Student: The target is the aminotransferase class I and II protein from Roseovarius marisflavi, possibly one domain of it.
Target sequence: MPQPALAEFMQSGDFATHLRRMRRTYAKRQASLVRALEGAAGYLDVRNDPSGMHLCCDLRGGIGVSDAEISARATEQGLCVRALSSHAVLPDPPEALLLGYAAFDEATLGRAATTLVAVLRDLAKPL
Starting binder, the first incumbent: SDELEEIAREFAEAFDKNPDKFAEFLDTPEGREFRELAANPGFHMFLKKHYPSFADFLSQFLQ

Folding the sequences together gives this model.
């Protein structure tokens, strides 16, 4: 059985169209997560990564808790939060959170951000 | 959102129809971009749940 639909799909640019849709959706969801993290501004410096798959959030100085501790607690709450220091090979890696956003709608990202802010408030030293 | 779910379904169906041709696509510039975008953990988890053969296939290219 020939598979002309895939060949036509590739030749018509349908894959390129889908990639553009993915990029636009990722950009919208990253922006939504950045806005939802306004409540974390005292704890995190949010870096925008326009080409990236994660939102990188540096821990502000004086927070009093490691990225690994935050990641562990957030993961217990069901969040997709990774500690940058666990992925670095440097002897004193920077402390930051890597947040996955791309497969979640804005409502889900809003709830995840609220949960992350609560985790930060529970673990961090008073601002 | 059903936008990324719709896209994932369409790529998974293209893979199911012709896995060898999809593998050839992954070596093109567009295919390399797809691999970067598909490396997102949430997207990968969706694929593992709904399209496990496609997710397993892609895992060879995402690491």
Structures and rankings alike are a model's predictions about the interface, not laboratory results. The first substitution is F43L, on the binder's helix 4. How does it fare?

Tutor: It ranks better than the start, so L43 is carried forward. F43 packs against target M22, while L43 only grazes M22 and Y26. The whole pose shifts: binder F11 gains target L19, and N18 and K21 both reach target F9, though E10 loses its hydrogen bond to H18. The smaller side chain may let the helices settle differently, but the contacts don't prove it.

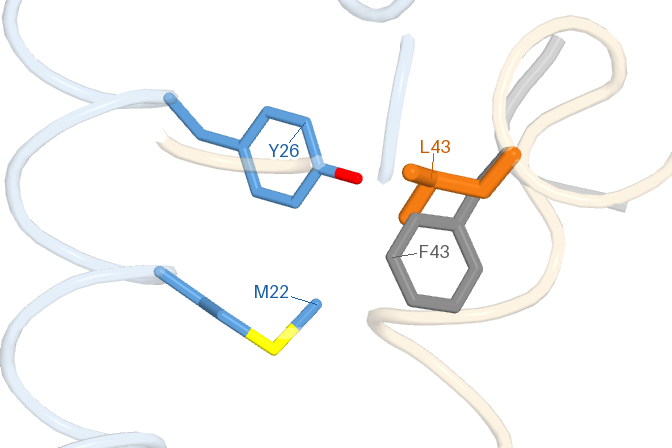
Close-up of F43L, old side chain gray, new one orange and target residues M22 and Y26 blue, with the old binder laid onto the new pose. Here and below, any dashes link polar atoms that lie close in one sampled model; a bond that most other predictions lack is treated as absent in the text.

Student: Next is F11H+E24T+L43F: one substitution on each of helices 1, 2 and 4, the last restoring the original residue.

Tutor: This variant ranks far worse, and the incumbent stays. In the incumbent, F11 packs on target F15, H18 and L19, E24 packs on target L6, and L43 makes only light contact. The variant has no pose reliable enough to read. Histidine is more polar than phenylalanine, which probably suits that greasy pocket less, but three changes came together and none can be blamed alone.

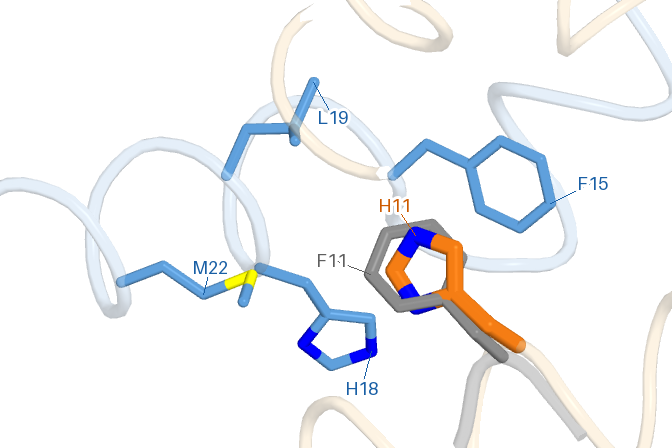
Close-up of F11H laid onto the earlier design's pose, with target F15, H18, L19 and M22.

Student: What about A39G, near the end of helix 3?

Tutor: Binding is predicted to diminish greatly, so A39 remains. The local contact hardly changes: either residue just brushes target M53. The losses are far away, where F11 leaves target L19, A14 leaves F15 and N18 leaves F9. Glycine makes helices more flexible, so a less stable binder is a plausible cause.

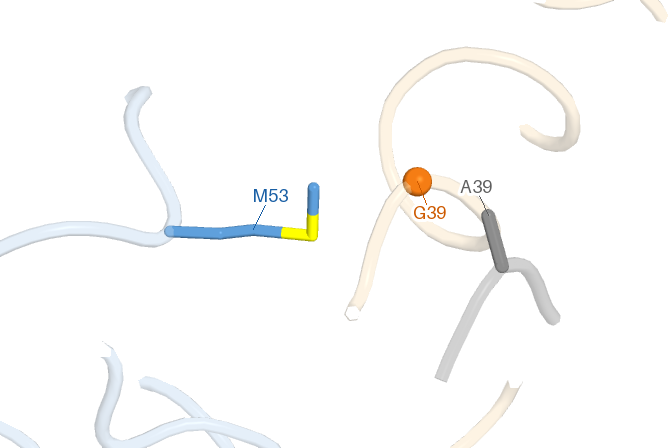
Close-up of A39G beside target M53.

Student: Now E3R+E6D+N40A, two substitutions on helix 1 and one in the loop before helix 4.

Tutor: Far worse again, and the incumbent is unchanged. E3 forms a salt bridge with target R21, and E6 sits lightly against the same arginine. N40 hydrogen-bonds to Y26, uses its side chain to hydrogen-bond to the backbone of A102, and packs on A103. Arginine at position 3 would put like charges together, and alanine at 40 cannot make side-chain hydrogen bonds. Either could hurt; the trio doesn't say which does.

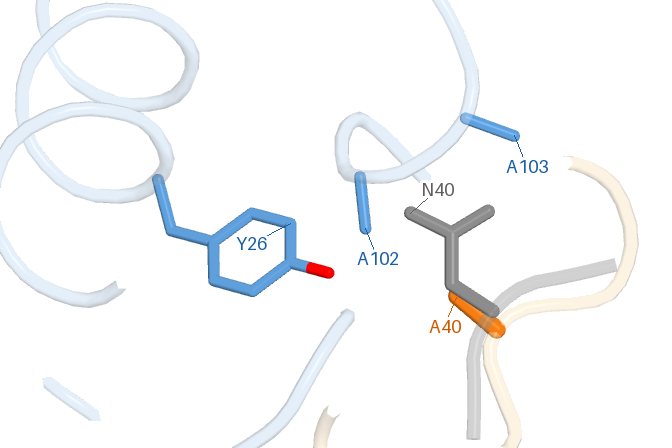
Close-up of N40A laid onto the earlier design's pose, with target Y26, A102 and A103.

Student: F11S tests helix 1 by itself. Does the aromatic ring matter there?

Tutor: It seems to: this variant ranks far worse, and F11 is kept. F11 lies against target F15, H18 and L19, and with serine the model no longer settles on a trustworthy pose. Serine is small and polar, so it likely cannot fill the space or offer the greasy surface that the ring does. Here the substitution stands alone, so the drop belongs to it.

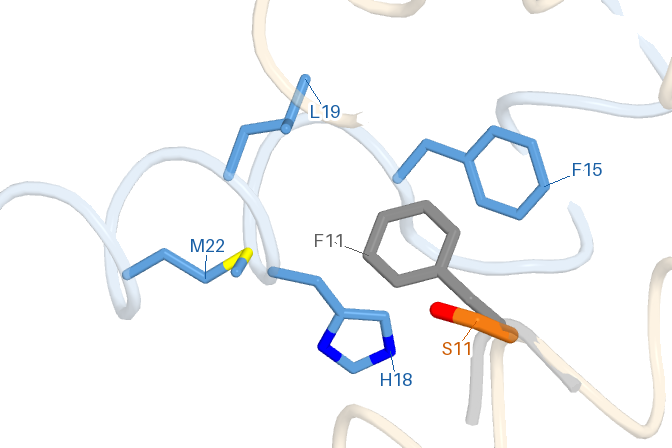
Close-up of F11S laid onto the earlier design's pose, with target F15, H18, L19 and M22.

Student: F22M, on helix 2, swaps one hydrophobic side chain for another. Is that tolerated?

Tutor: No, the predicted loss is large, and the incumbent keeps F22. That ring packs on target F9 and F15, two aromatics. Methionine is also greasy but is flexible and has no ring, so it may be a poorer partner for them. The variant's own contacts are too uncertain to check this.

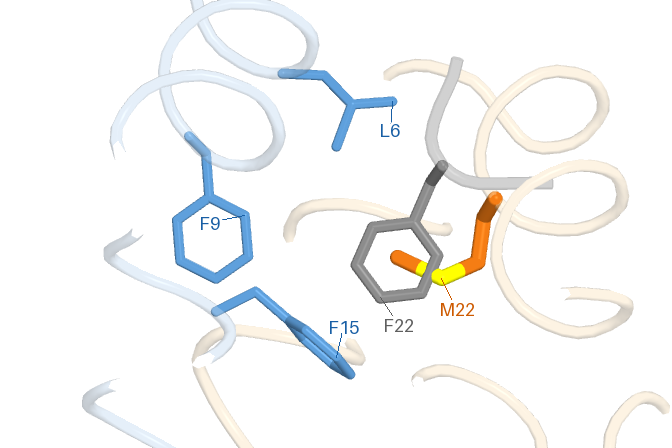
Close-up of F22M, with target L6, F9 and F15.

Student: E10R reverses a charge on helix 1. What happens?

Tutor: Predicted binding falls sharply, so E10 stays. E10 packs on target H18, and R21 belongs to the same patch of the target. A positive side chain probably meets repulsion there, where a negative one is welcome. No dependable pose emerges for the variant.

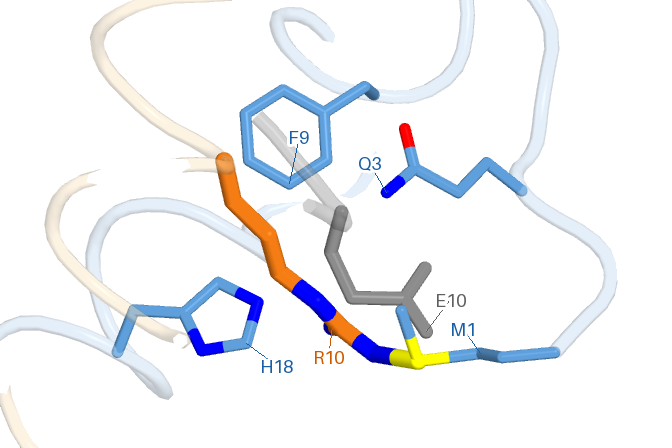
Close-up of E10R, with target M1, Q3, F9 and H18.

Student: Then F11M+E30L+L37M, one substitution on helix 1 and two on helix 3.

Tutor: It ranks far below the incumbent, which carries on. F11 packs on target F15, H18 and L19; E30 on M10 and L19; L37 on M22 and Y26, with its backbone also hydrogen-bonded to Y26. All three replacements are hydrophobic, so greasiness alone evidently isn't enough. Which one does the damage is unresolved, since the variant gives no clear pose.

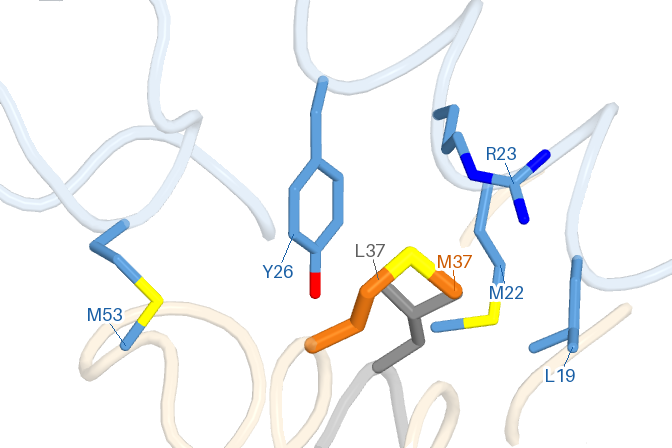
Close-up of L37M, with target L19, M22, R23, Y26 and M53.

Student: F22W keeps an aromatic ring at position 22. Does that work?

Tutor: It also ranks far worse, leaving F22 in place. This time the contacts are visible: W22 packs on target L6 instead of F9 and F15. E10 gains a hydrogen bond to H18 and a salt bridge with R21, but F11 loses L19, A14 loses F15 and N18 loses F9. Tryptophan is larger, so it may simply not fit where phenylalanine does.

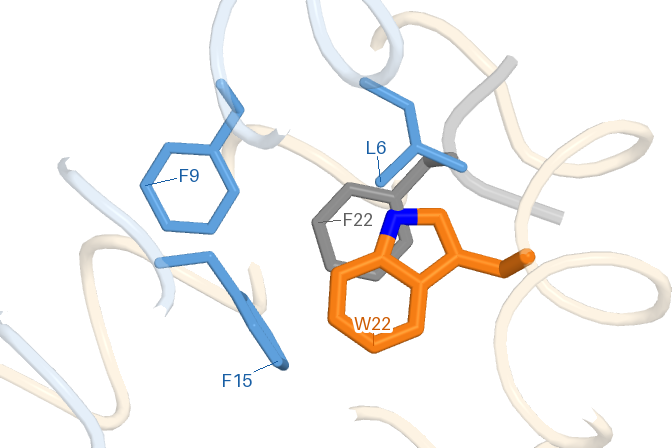
Close-up of F22W, with target L6, F9 and F15.

Student: Next comes E33T, on helix 3.

Tutor: A large predicted drop, and E33 is retained. E33 packs on target R23 and forms a salt bridge with it. Threonine is neutral, so it cannot replace that charge pairing, which is the likeliest reason. The variant's pose is too doubtful to show what takes over.

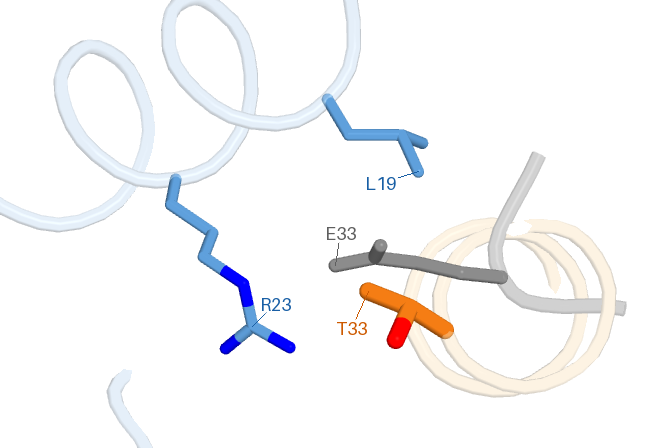
Close-up of E33T, with target L19 and R23.

Student: E3L+F34W+N40L touches helix 1, helix 3 and the loop. How does it rank?

Tutor: Far worse, with the incumbent unmoved. It gives up E3's salt bridge with target R21, F34's packing on L19, and N40's hydrogen bonds to Y26 and the A102 backbone. Leucine can supply neither charge nor side-chain hydrogen bonds, which may explain part of the fall. How much each substitution contributes is unknown.

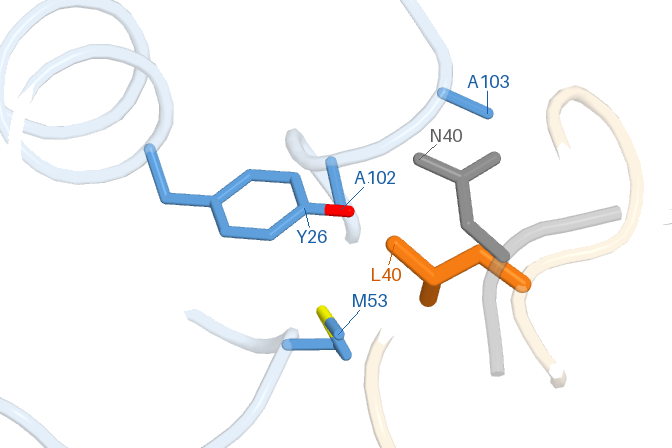
Close-up of N40L laid onto the earlier design's pose, with target Y26, M53, A102 and A103.

Student: And I7V+A14D+E24Y, two substitutions on helix 1 and one on helix 2?

Tutor: This variant ranks worse, though not by the wide margin of many others, and isn't carried forward. V7 keeps I7's packing on target H18, R21 and M22. The binder's new D14 still packs on F15 and gains a hydrogen bond to H18, but it lies close to the target's own D14, where like charges should repel. Y24 finds no steady partner, whereas E24 packed on target L6. The pose also shifts, and N18 and F22 both lose target F9, so no single cause stands out.

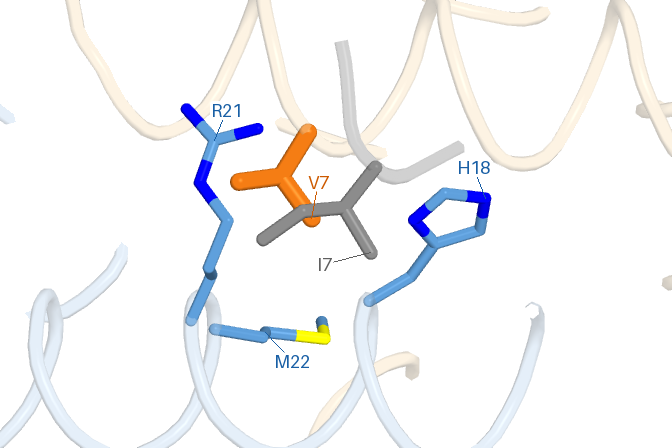
Close-up of I7V, with target H18, R21 and M22.

Student: E33I puts a bulky hydrophobic residue at position 33. Does greasy packing compensate for the charge?

Tutor: Apparently not; predicted binding diminishes greatly, and E33 stays. As with threonine, the salt bridge with target R23 has no replacement. Two neutral residues of different character both fail here, which fits a need for negative charge.

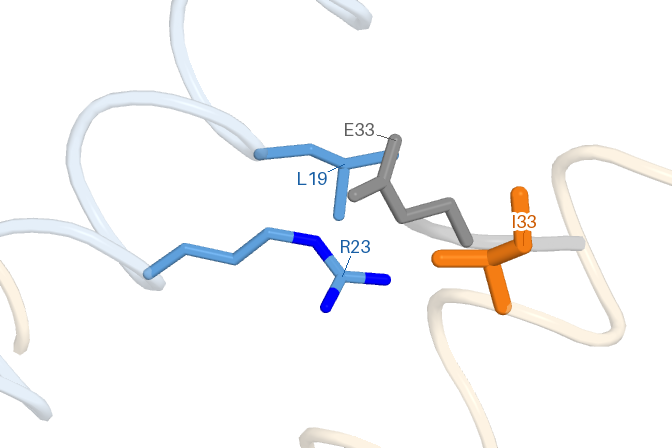
Close-up of E33I, with target L19 and R23.

Student: F11M+E33T+Q63L brings back two earlier substitutions and adds one at the binder's tail.

Tutor: The variant ranks far worse, so nothing changes in the incumbent. E33T did as badly by itself, so losing the salt bridge with target R23 could account for much of this. F11M removes the ring facing F15, H18 and L19, but its own share can't be separated. Q63 has no steady target contact to lose.

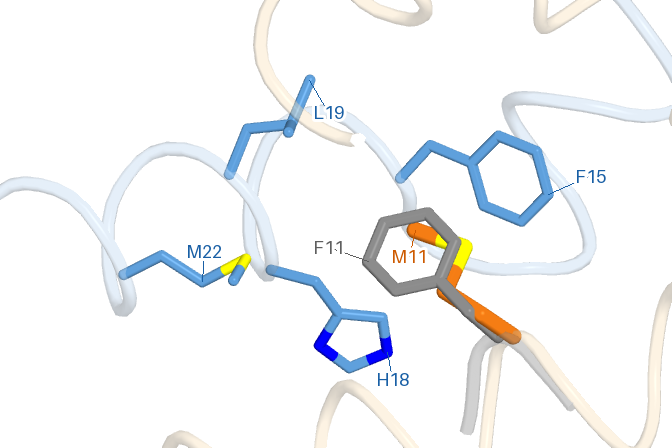
Close-up of F11M laid onto the earlier design's pose, with target F15, H18, L19 and M22.

Student: E30A shortens a side chain on helix 3. Is E30 doing anything?

Tutor: It seems so, because the variant ranks far worse and E30 is kept. E30 packs on target M10 and L19 without a salt bridge. Alanine is much shorter and probably cannot cover those two residues. With no confident pose, that remains an inference.

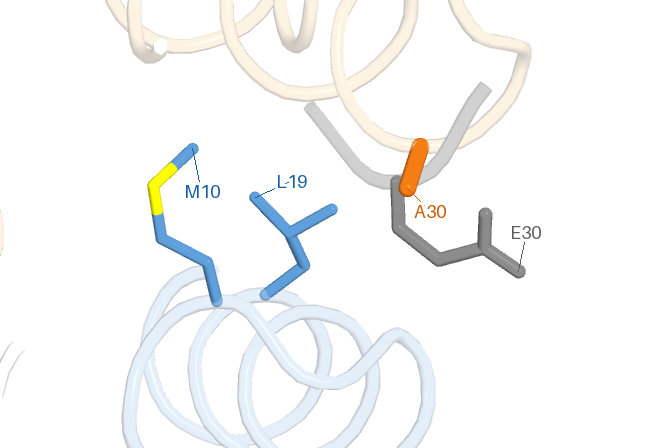
Close-up of E30A, with target M10 and L19.

Student: What of D2E+L4D+K21V, at the start of the binder and on helices 1 and 2?

Tutor: Another steep fall, and the incumbent holds. D4 gains a salt bridge with target R29, but D2 had already supplied one, and E2 makes no steady contact. Meanwhile L4's packing on M22, T25 and Y26 disappears. V21 still packs on target L6 and F9 but lacks K21's hydrogen bond to the P4 backbone. Placing a charge where a greasy residue sat is a likely cost, though the three changes aren't separated.

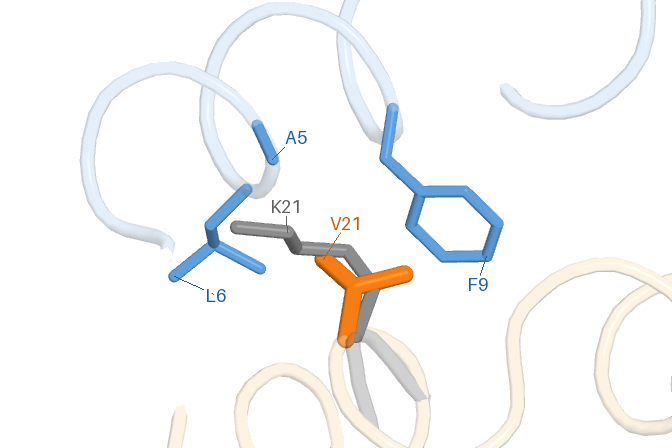
Close-up of K21V, with the old binder laid onto the new pose and target A5, L6 and F9.

Student: Now N40E+L43F+H44F, in the loop and on helix 4. Position 43 returns to phenylalanine again.

Tutor: This one ranks far better and becomes the new incumbent. E40 packs on target Y26, Y101 and A102, and its side chain hydrogen-bonds to the backbone of Y101 and A102. F43 packs on M22, where L43 made only light contact. Elsewhere L4 gains A102, E33 gains L19 and F34 gains M22. F44, like H44, has no steady target contact. The longer, charged E40 may suit those backbone groups well, but the credit belongs to the trio.

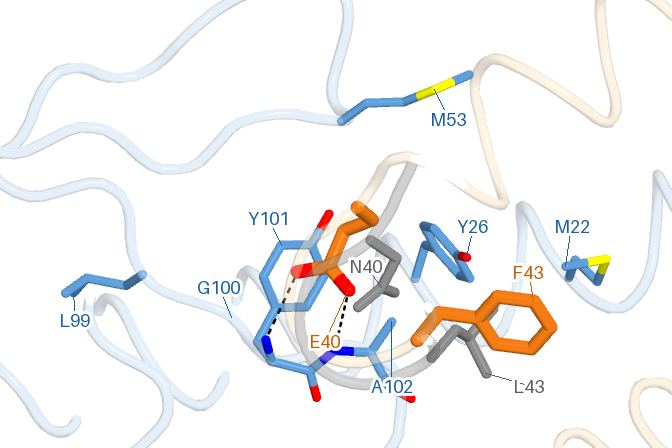
Close-up of N40E+L43F, with the old binder laid onto the new pose and target M22, Y26, M53, L99, G100, Y101 and A102.

Student: E40I then tests the new loop residue. Can a hydrophobic side chain do its job?

Tutor: It cannot, by this prediction: the variant ranks far worse, and E40 remains. Isoleucine could still pack, but it has no polar group to hydrogen-bond to the backbone of target Y101 and A102. That loss is the simplest explanation, though the variant's pose is unclear.

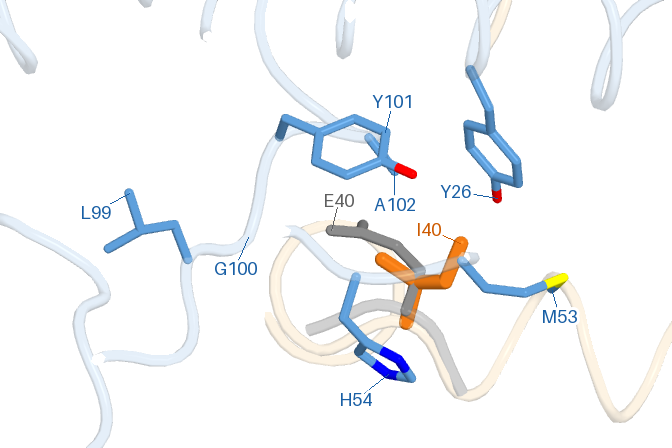
Close-up of E40I, with target Y26, M53, H54, L99, G100, Y101 and A102.

Student: So which design ends up best?

Tutor: The N40E+L43F+H44F variant, predicted to be far better than the start. Since F43 is the original residue, only E40 and F44 differ from the starting binder.
Final sequence: SDELEEIAREFAEAFDKNPDKFAEFLDTPEGREFRELAAEPGFFMFLKKHYPSFADFLSQFLQ

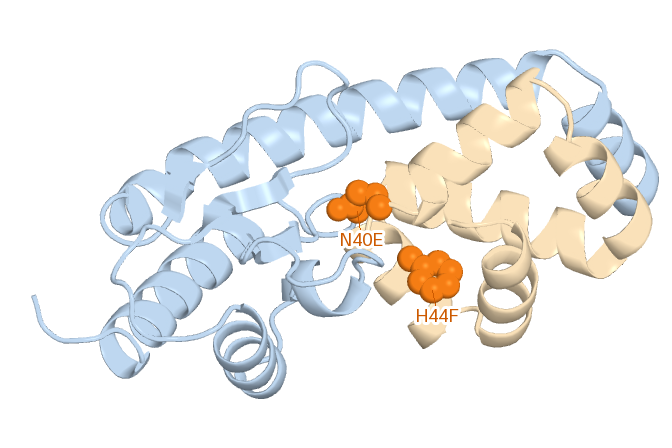
The whole final complex, target pale blue and binder pale orange, with side chains that differ from the start as orange spheres.

Student: What does this target want from a binder?

Tutor: The predictions favor greasy side chains flanked by acids. On helix 1, keep F11 against target F9, F15 and H18: serine alone fails, while histidine and methionine fail only in company. L4 and I7 also serve the greasy surface; valine at 7 keeps the contacts, but its effect on ranking was never isolated.

The target's arginines call for negative charge. E33 pairs with R23, and both neutral replacements fail. E3 pairs with R21 and R24, though its replacements were tested only in groups. E10 should not become arginine. E30 matters more for reach, and alanine is too short.

On helix 2, F22 tolerates neither methionine nor tryptophan, although both were tried before the final pose arose. On helix 3, L37 offers packing and a backbone hydrogen bond to Y26, and A39 should not become glycine.

At position 40, favor a side chain that can hydrogen-bond to the target's 101–102 backbone. Glutamate is the best seen, isoleucine fails alone, and alanine and leucine fail in groups. Position 43 is less settled: leucine helped in the starting design, yet phenylalanine belongs to the best one. The value of F44 is unproven, as it shows no steady target contact.

Above all, avoid positive charge near the arginines, neutral residues in place of E33, and small or polar ones in place of F11.